# Exploring a minibinder's interface with Veg protein

The target, Veg protein: MAKSILEIKQELEGRVGQRVLVTAQAGRKRVAKHHGVLSKTYPAIFVVHVNEGQGQISRISYSYTDLLTQNISIDFEDEEAQA

The starting 73-residue minibinder: SNVSPDDVLDRMEAYMEYIDRQKVDDPEIMGDMARVHAKFMRVLANGAKQKDLREVLRDLRAVMRKVKAILAQ

The site spans a target loop (Pro43, Ala44) and nearby strands bearing Tyr42, Ile45, Val47, Arg59, Ser61 and Tyr62. The binder's first helix sets Asp6, Asp10 and Glu13 against target Arg59, and Met16 against the loop. Its second helix contributes Met30 and His37.

All structures and binding changes here are computed, with none confirmed by measurement. Each mutant alters the current lead, initially the starting binder.

## 1. p.Asp6Asn, p.Glu17Lys

On a budget reserved for improved binders, does this mutant qualify? It doesn't; predicted binding is flat.

Asn6 trades a salt bridge with target Arg59 for a hydrogen bond, while Lys17 settles against target Tyr42. The effects may cancel, and neither replacement is kept.

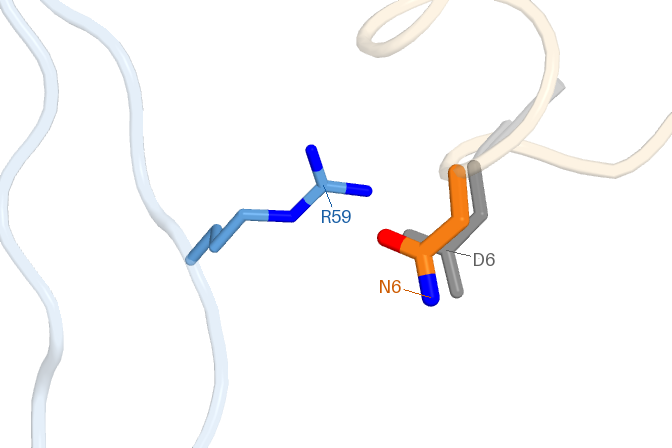
Binder p.Asp6Asn beside target Arg59, with the old side chain gray, the new orange and the target blue. Here and below, any dashes link polar atoms that lie close in one sampled model; a bond that most other predictions lack is treated as absent in the text.

## 2. p.Leu9Phe, p.Asp10Asn, p.Met12Trp, p.Met30Ile

Do these replacements give better affinity than the current lead has? No, predicted affinity is far poorer.

The aromatics reach more target residues, but position 10 loses its salt bridge to target Arg59, and binder Met16 leaves target Ala44 and Ile45. Added bulk may unseat the first helix.

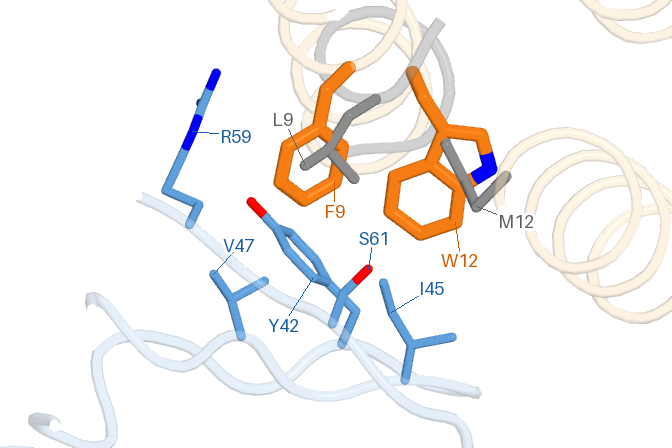
Binder p.Leu9Phe and p.Met12Trp near target Tyr42, Ile45 and Arg59.

## 3. p.Glu17Pro, p.Asp20Gly

How does this pair affect binding? Very unfavourably, in the prediction.

The original side chains meet target Tyr42 and Pro43, but the mutant cannot be placed reliably. Proline and glycine both tend to destabilise helices, a plausible cause.

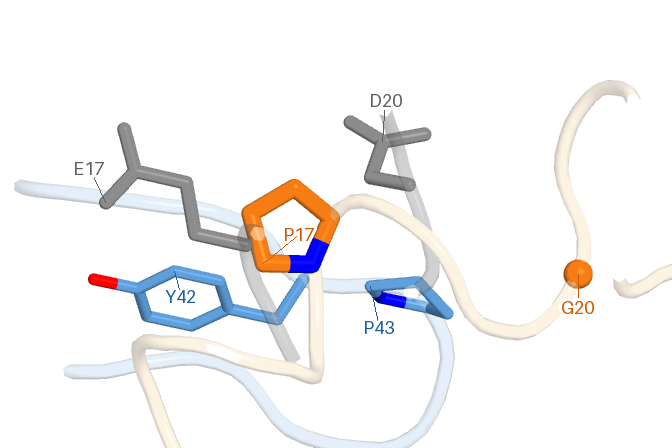
Binder p.Glu17Pro and p.Asp20Gly overlaid on the lead's pose, near target Tyr42 and Pro43.

## 4. p.Met12Lys, p.Met16Pro, p.Glu17Val, p.His37Glu

Is the binder improved by this set? It appears not; predicted binding worsens greatly, with no dependable arrangement.

Binder Met12, Met16 and His37 all touch target Ile45 in the current lead. Two charges and a helix-breaking proline probably suit that hydrophobic patch poorly.

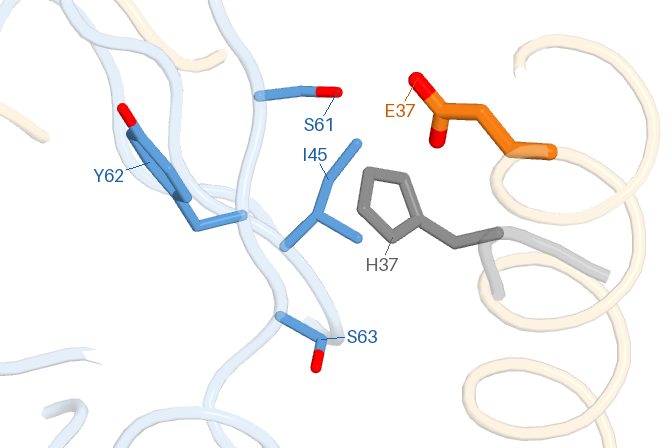
Binder p.His37Glu overlaid on the lead's pose, near target Ile45, Ser61 and Tyr62.

## 5. p.Glu17Gln, p.Asp20Asn

Is this mutant worse at binding than the current lead? Yes, it is predicted to be worse.

Gln17 gains a hydrogen bond to target Tyr42, and Asn20 still rests on target Pro43. These contacts do not explain the decline.

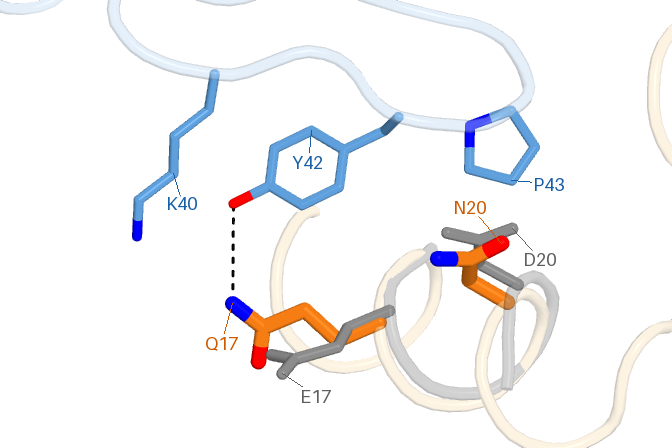
Binder p.Glu17Gln and p.Asp20Asn near target Lys40, Tyr42 and Pro43.

## 6. p.Asp20Glu, p.Ala38Lys

Is this pair harmful or helpful to the complex? Neither; it is modelled as roughly neutral and is not kept.

The longer Glu20 forms a salt bridge with target Lys9 but approaches target Glu13, so repulsion may offset attraction. Binder position 38 makes no lasting contact either way.

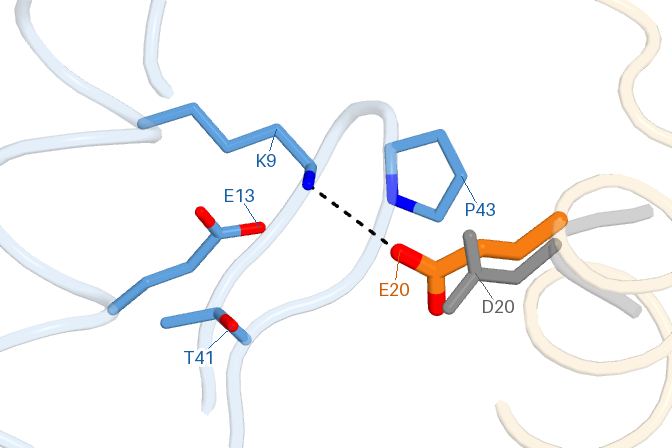
Binder p.Asp20Glu near target Lys9, Glu13 and Pro43.

## 7. p.Met16Val, p.Asp20Gln

If only improved binders earn a place, does this mutant qualify? It doesn't; predicted binding falls steeply, and its placement is uncertain.

Binder Met16 spans the target from Tyr42 to Ile45. Short, branched valine may lack that reach and weaken the helix, though Gln20 could share responsibility.

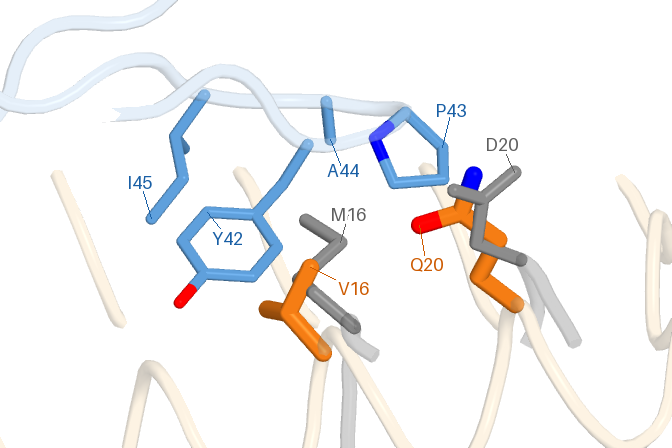
Binder p.Met16Val and p.Asp20Gln near target Tyr42 through Ile45.

## 8. p.Asp20Gly, p.Ala34Lys

Does this pair raise affinity above the current lead's? No, computed affinity is poorer.

Lys34 gains a hydrogen bond to target Thr65, but Gly20 only grazes target Pro43. Lost packing and a more flexible helix may outweigh the new bond.

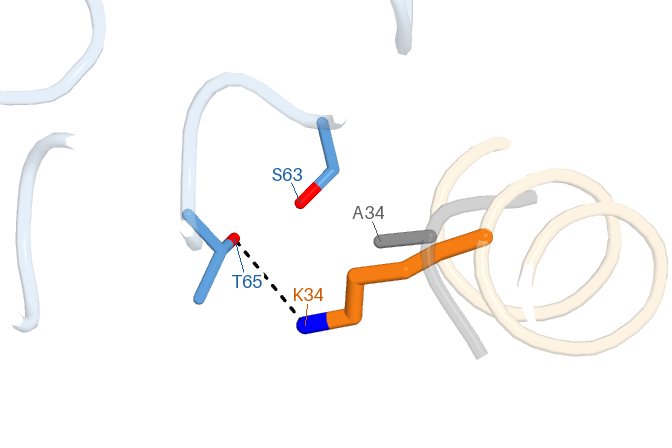
Binder p.Ala34Lys near target Ser63 and Thr65.

## 9. p.Asp6Trp, p.Leu9Tyr, p.Glu13Tyr, p.Glu17Phe

What effect do these aromatics have? A strongly unfavourable one on predicted binding, with no convincing fit.

Binder Asp6, Leu9 and Glu13 normally surround target Arg59. Removing two of its acidic partners while crowding it with rings may spoil the site.

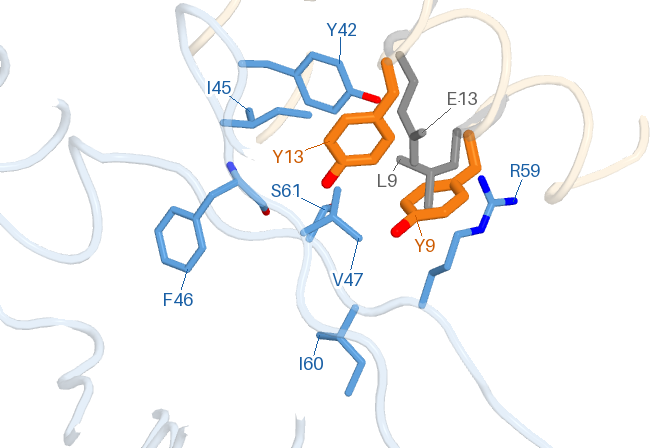
Binder p.Leu9Tyr and p.Glu13Tyr overlaid on the lead's pose, near target Tyr42, Val47 and Arg59.

## 10. p.Met16Trp, p.Met41Arg

Do these replacements improve the binder? Apparently not; modelled binding worsens.

Arg41 gains a salt bridge with target Asp66. However, binder positions 12, 16 and 30 lose target Ile45, Ala44 and Pro43 respectively, suggesting that tryptophan is too bulky here.

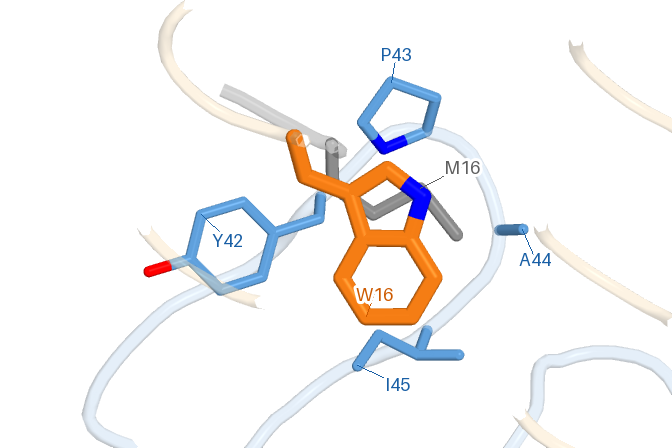
Binder p.Met16Trp near target Tyr42 through Ile45.

## 11. p.Glu13Asn, p.Ala34Ser

Does this mutant bind less well than the current lead? Yes, far less well by prediction, and its position is unresolved.

Binder Glu13 lies against target Tyr42 and Val47 and pairs with target Arg59. Asparagine may be too short to substitute, while Ser34 adds polarity near target Ala44.

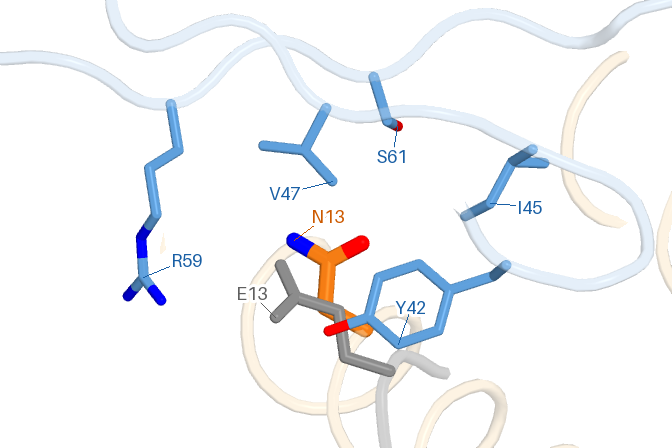
Binder p.Glu13Asn near target Tyr42, Val47 and Arg59.

## 12. p.Met12Phe, p.Glu13Arg

Does this pair harm or help the complex? It is predicted to do great harm, leaving no trustworthy arrangement.

Binder Arg13 would face target Arg59, probably turning attraction into repulsion. Rigid Phe12 may also fit target Ile45 less readily than methionine does.

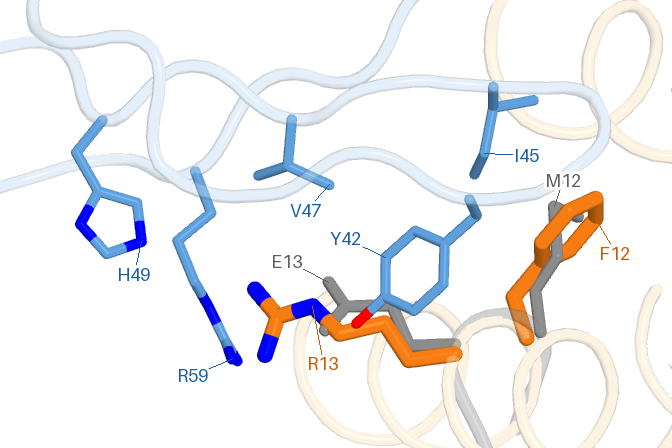
Binder p.Met12Phe and p.Glu13Arg near target Tyr42, Ile45 and Arg59.

## 13. p.Met16Leu, p.Met30Leu

With funds only for better binders, does this mutant qualify? It does; predicted binding rises, and it becomes the current lead.

Leu16 retains target Tyr42, Pro43 and Ile45, though not Ala44, and Leu30 retains target Pro43. Contacts alone do not explain the gain. Leucine favours helices and is less flexible than methionine, so it may cost less to hold in place.

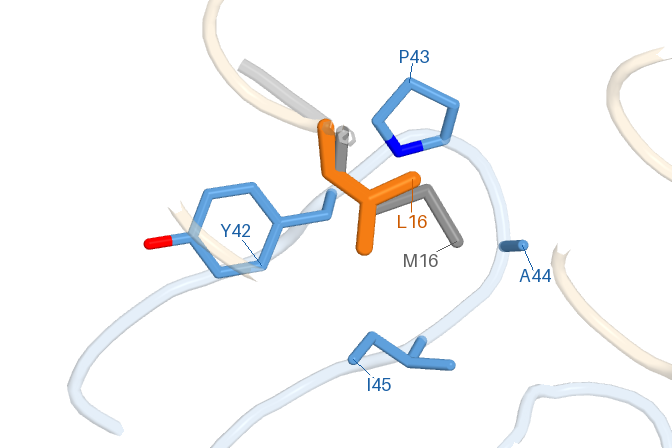
Binder p.Met16Leu near target Tyr42 through Ile45.

## 14. p.Asp6His, p.Asp10Glu, p.Leu30Lys, p.Ala34Leu

Does this set offer better affinity than the current lead? No, predicted affinity is far poorer, with no reliable placement.

His6 removes an acidic partner of target Arg59, and Lys30 puts charge where leucine covers target Pro43. Either could contribute, but neither is tested alone.

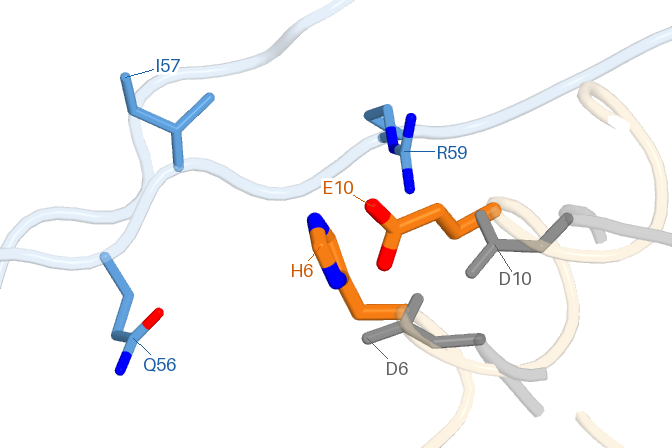
Binder p.Asp6His and p.Asp10Glu near target Gln56, Ile57 and Arg59.

## 15. p.Asp6Tyr, p.His37Leu

How does binding respond to this pair? It suffers severely in the prediction, and the bound geometry is uncertain.

Tyrosine cannot reproduce Asp6's salt bridge to target Arg59, nor leucine His37's hydrogen bond to target Ser61. Each helix probably loses a polar anchor.

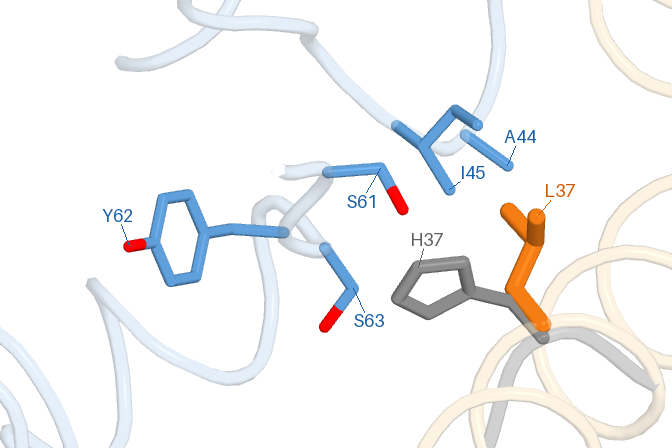
Binder p.His37Leu overlaid on the lead's pose, near target Ile45, Ser61 and Tyr62.

## 16. p.Leu9Asn, p.Leu16Val

Is this mutant an improvement? It appears not; computed binding is much worse, without a credible fit.

Binder Leu9 leans on target Arg59, and Leu16 covers the target loop. Both replacements probably weaken that packing. Val16 also features in mutant 7, which casts suspicion on it without isolating it.

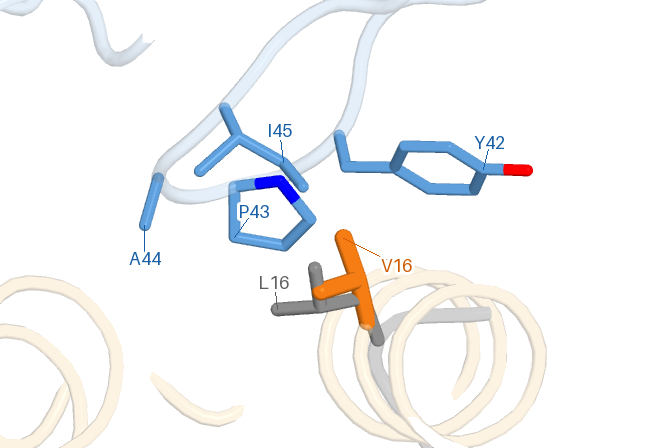
Binder p.Leu16Val overlaid on the lead's pose, near target Tyr42 through Ile45.

## 17. p.Asp20Glu, p.Ala34Ile

Is this mutant a worse binder than the current lead? No, it is predicted to be better, and both replacements carry forward.

Ile34 nestles against target Ala44 and Thr65, while binder Leu30 gains target Ile5 and Ala44. Glu20 again pairs with target Lys9 near target Glu13. Since mutant 6 shares Glu20 and is neutral, the added packing is the likelier cause, although the backgrounds differ.

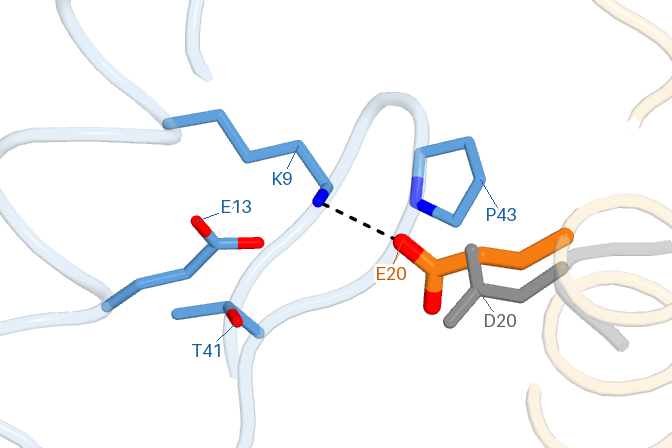
Binder p.Asp20Glu beside target Lys9, Glu13 and Pro43.

## 18. p.Arg11Glu, p.Glu13Met, p.Ile34Leu, p.Met41Lys

Is this set harmful or helpful to the complex? Helpful, by prediction, and all four replacements are kept.

Met13 stays against target Tyr42 but gives up the hydrogen bond to it and the salt bridge with target Arg59, so neither is indispensable. Lys41 hydrogen-bonds to the backbone of target Ser61, and binder His37 gains target Ser63, perhaps compensating. Leu34 keeps target Ala44 but loses Thr65, and binder position 11 still makes no steady contact. No single replacement can take the credit.

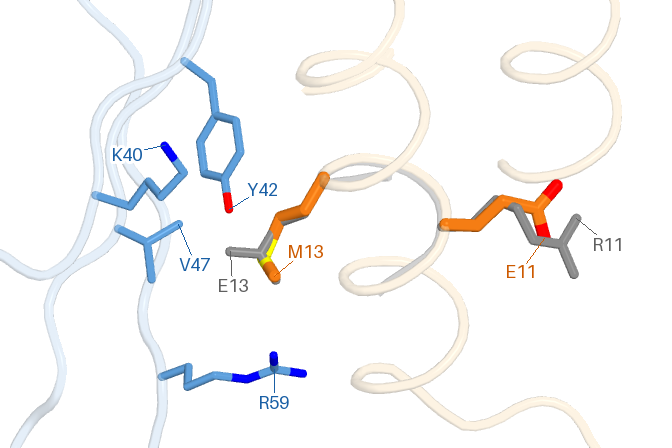
Binder p.Arg11Glu and p.Glu13Met with target Lys40, Tyr42, Val47 and Arg59.

## What Veg wants from a binder

Mutant 18 is the best design overall, with a confidently modelled interface and far better predicted binding than the start: SNVSPDDVLDEMMAYLEYIERQKVDDPEILGDMLRVHAKFKRVLANGAKQKDLREVLRDLRAVMRKVKAILAQ

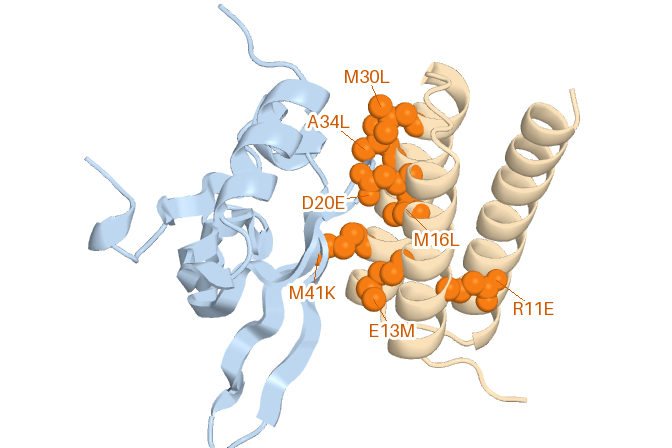
The final complex, with the target pale blue, the binder pale orange and side chains that differ from the start as orange spheres.

The predictions favour medium-sized aliphatic side chains around the target's Tyr42 to Ile45 stretch: leucine at binder positions 16 and 30, and leucine or isoleucine at 34. Binder position 13 suits methionine or glutamate, either of which can lie along target Tyr42.

Around this core, the favoured designs keep binder Asp6, Leu9 and Asp10 against target Arg59, and binder His37 against target Ile45, Ser61 and Tyr62. Binder Glu20 and Lys41 add polar links to target Lys9 and Ser61, though their separate value is unknown.

The predictions disfavour proline or glycine in the first helix, clusters of aromatics along it, valine or tryptophan at binder position 16, and new charges on the hydrophobic patch or positive charge facing target Arg59. Every mutant combines replacements, so each of these preferences remains an inference.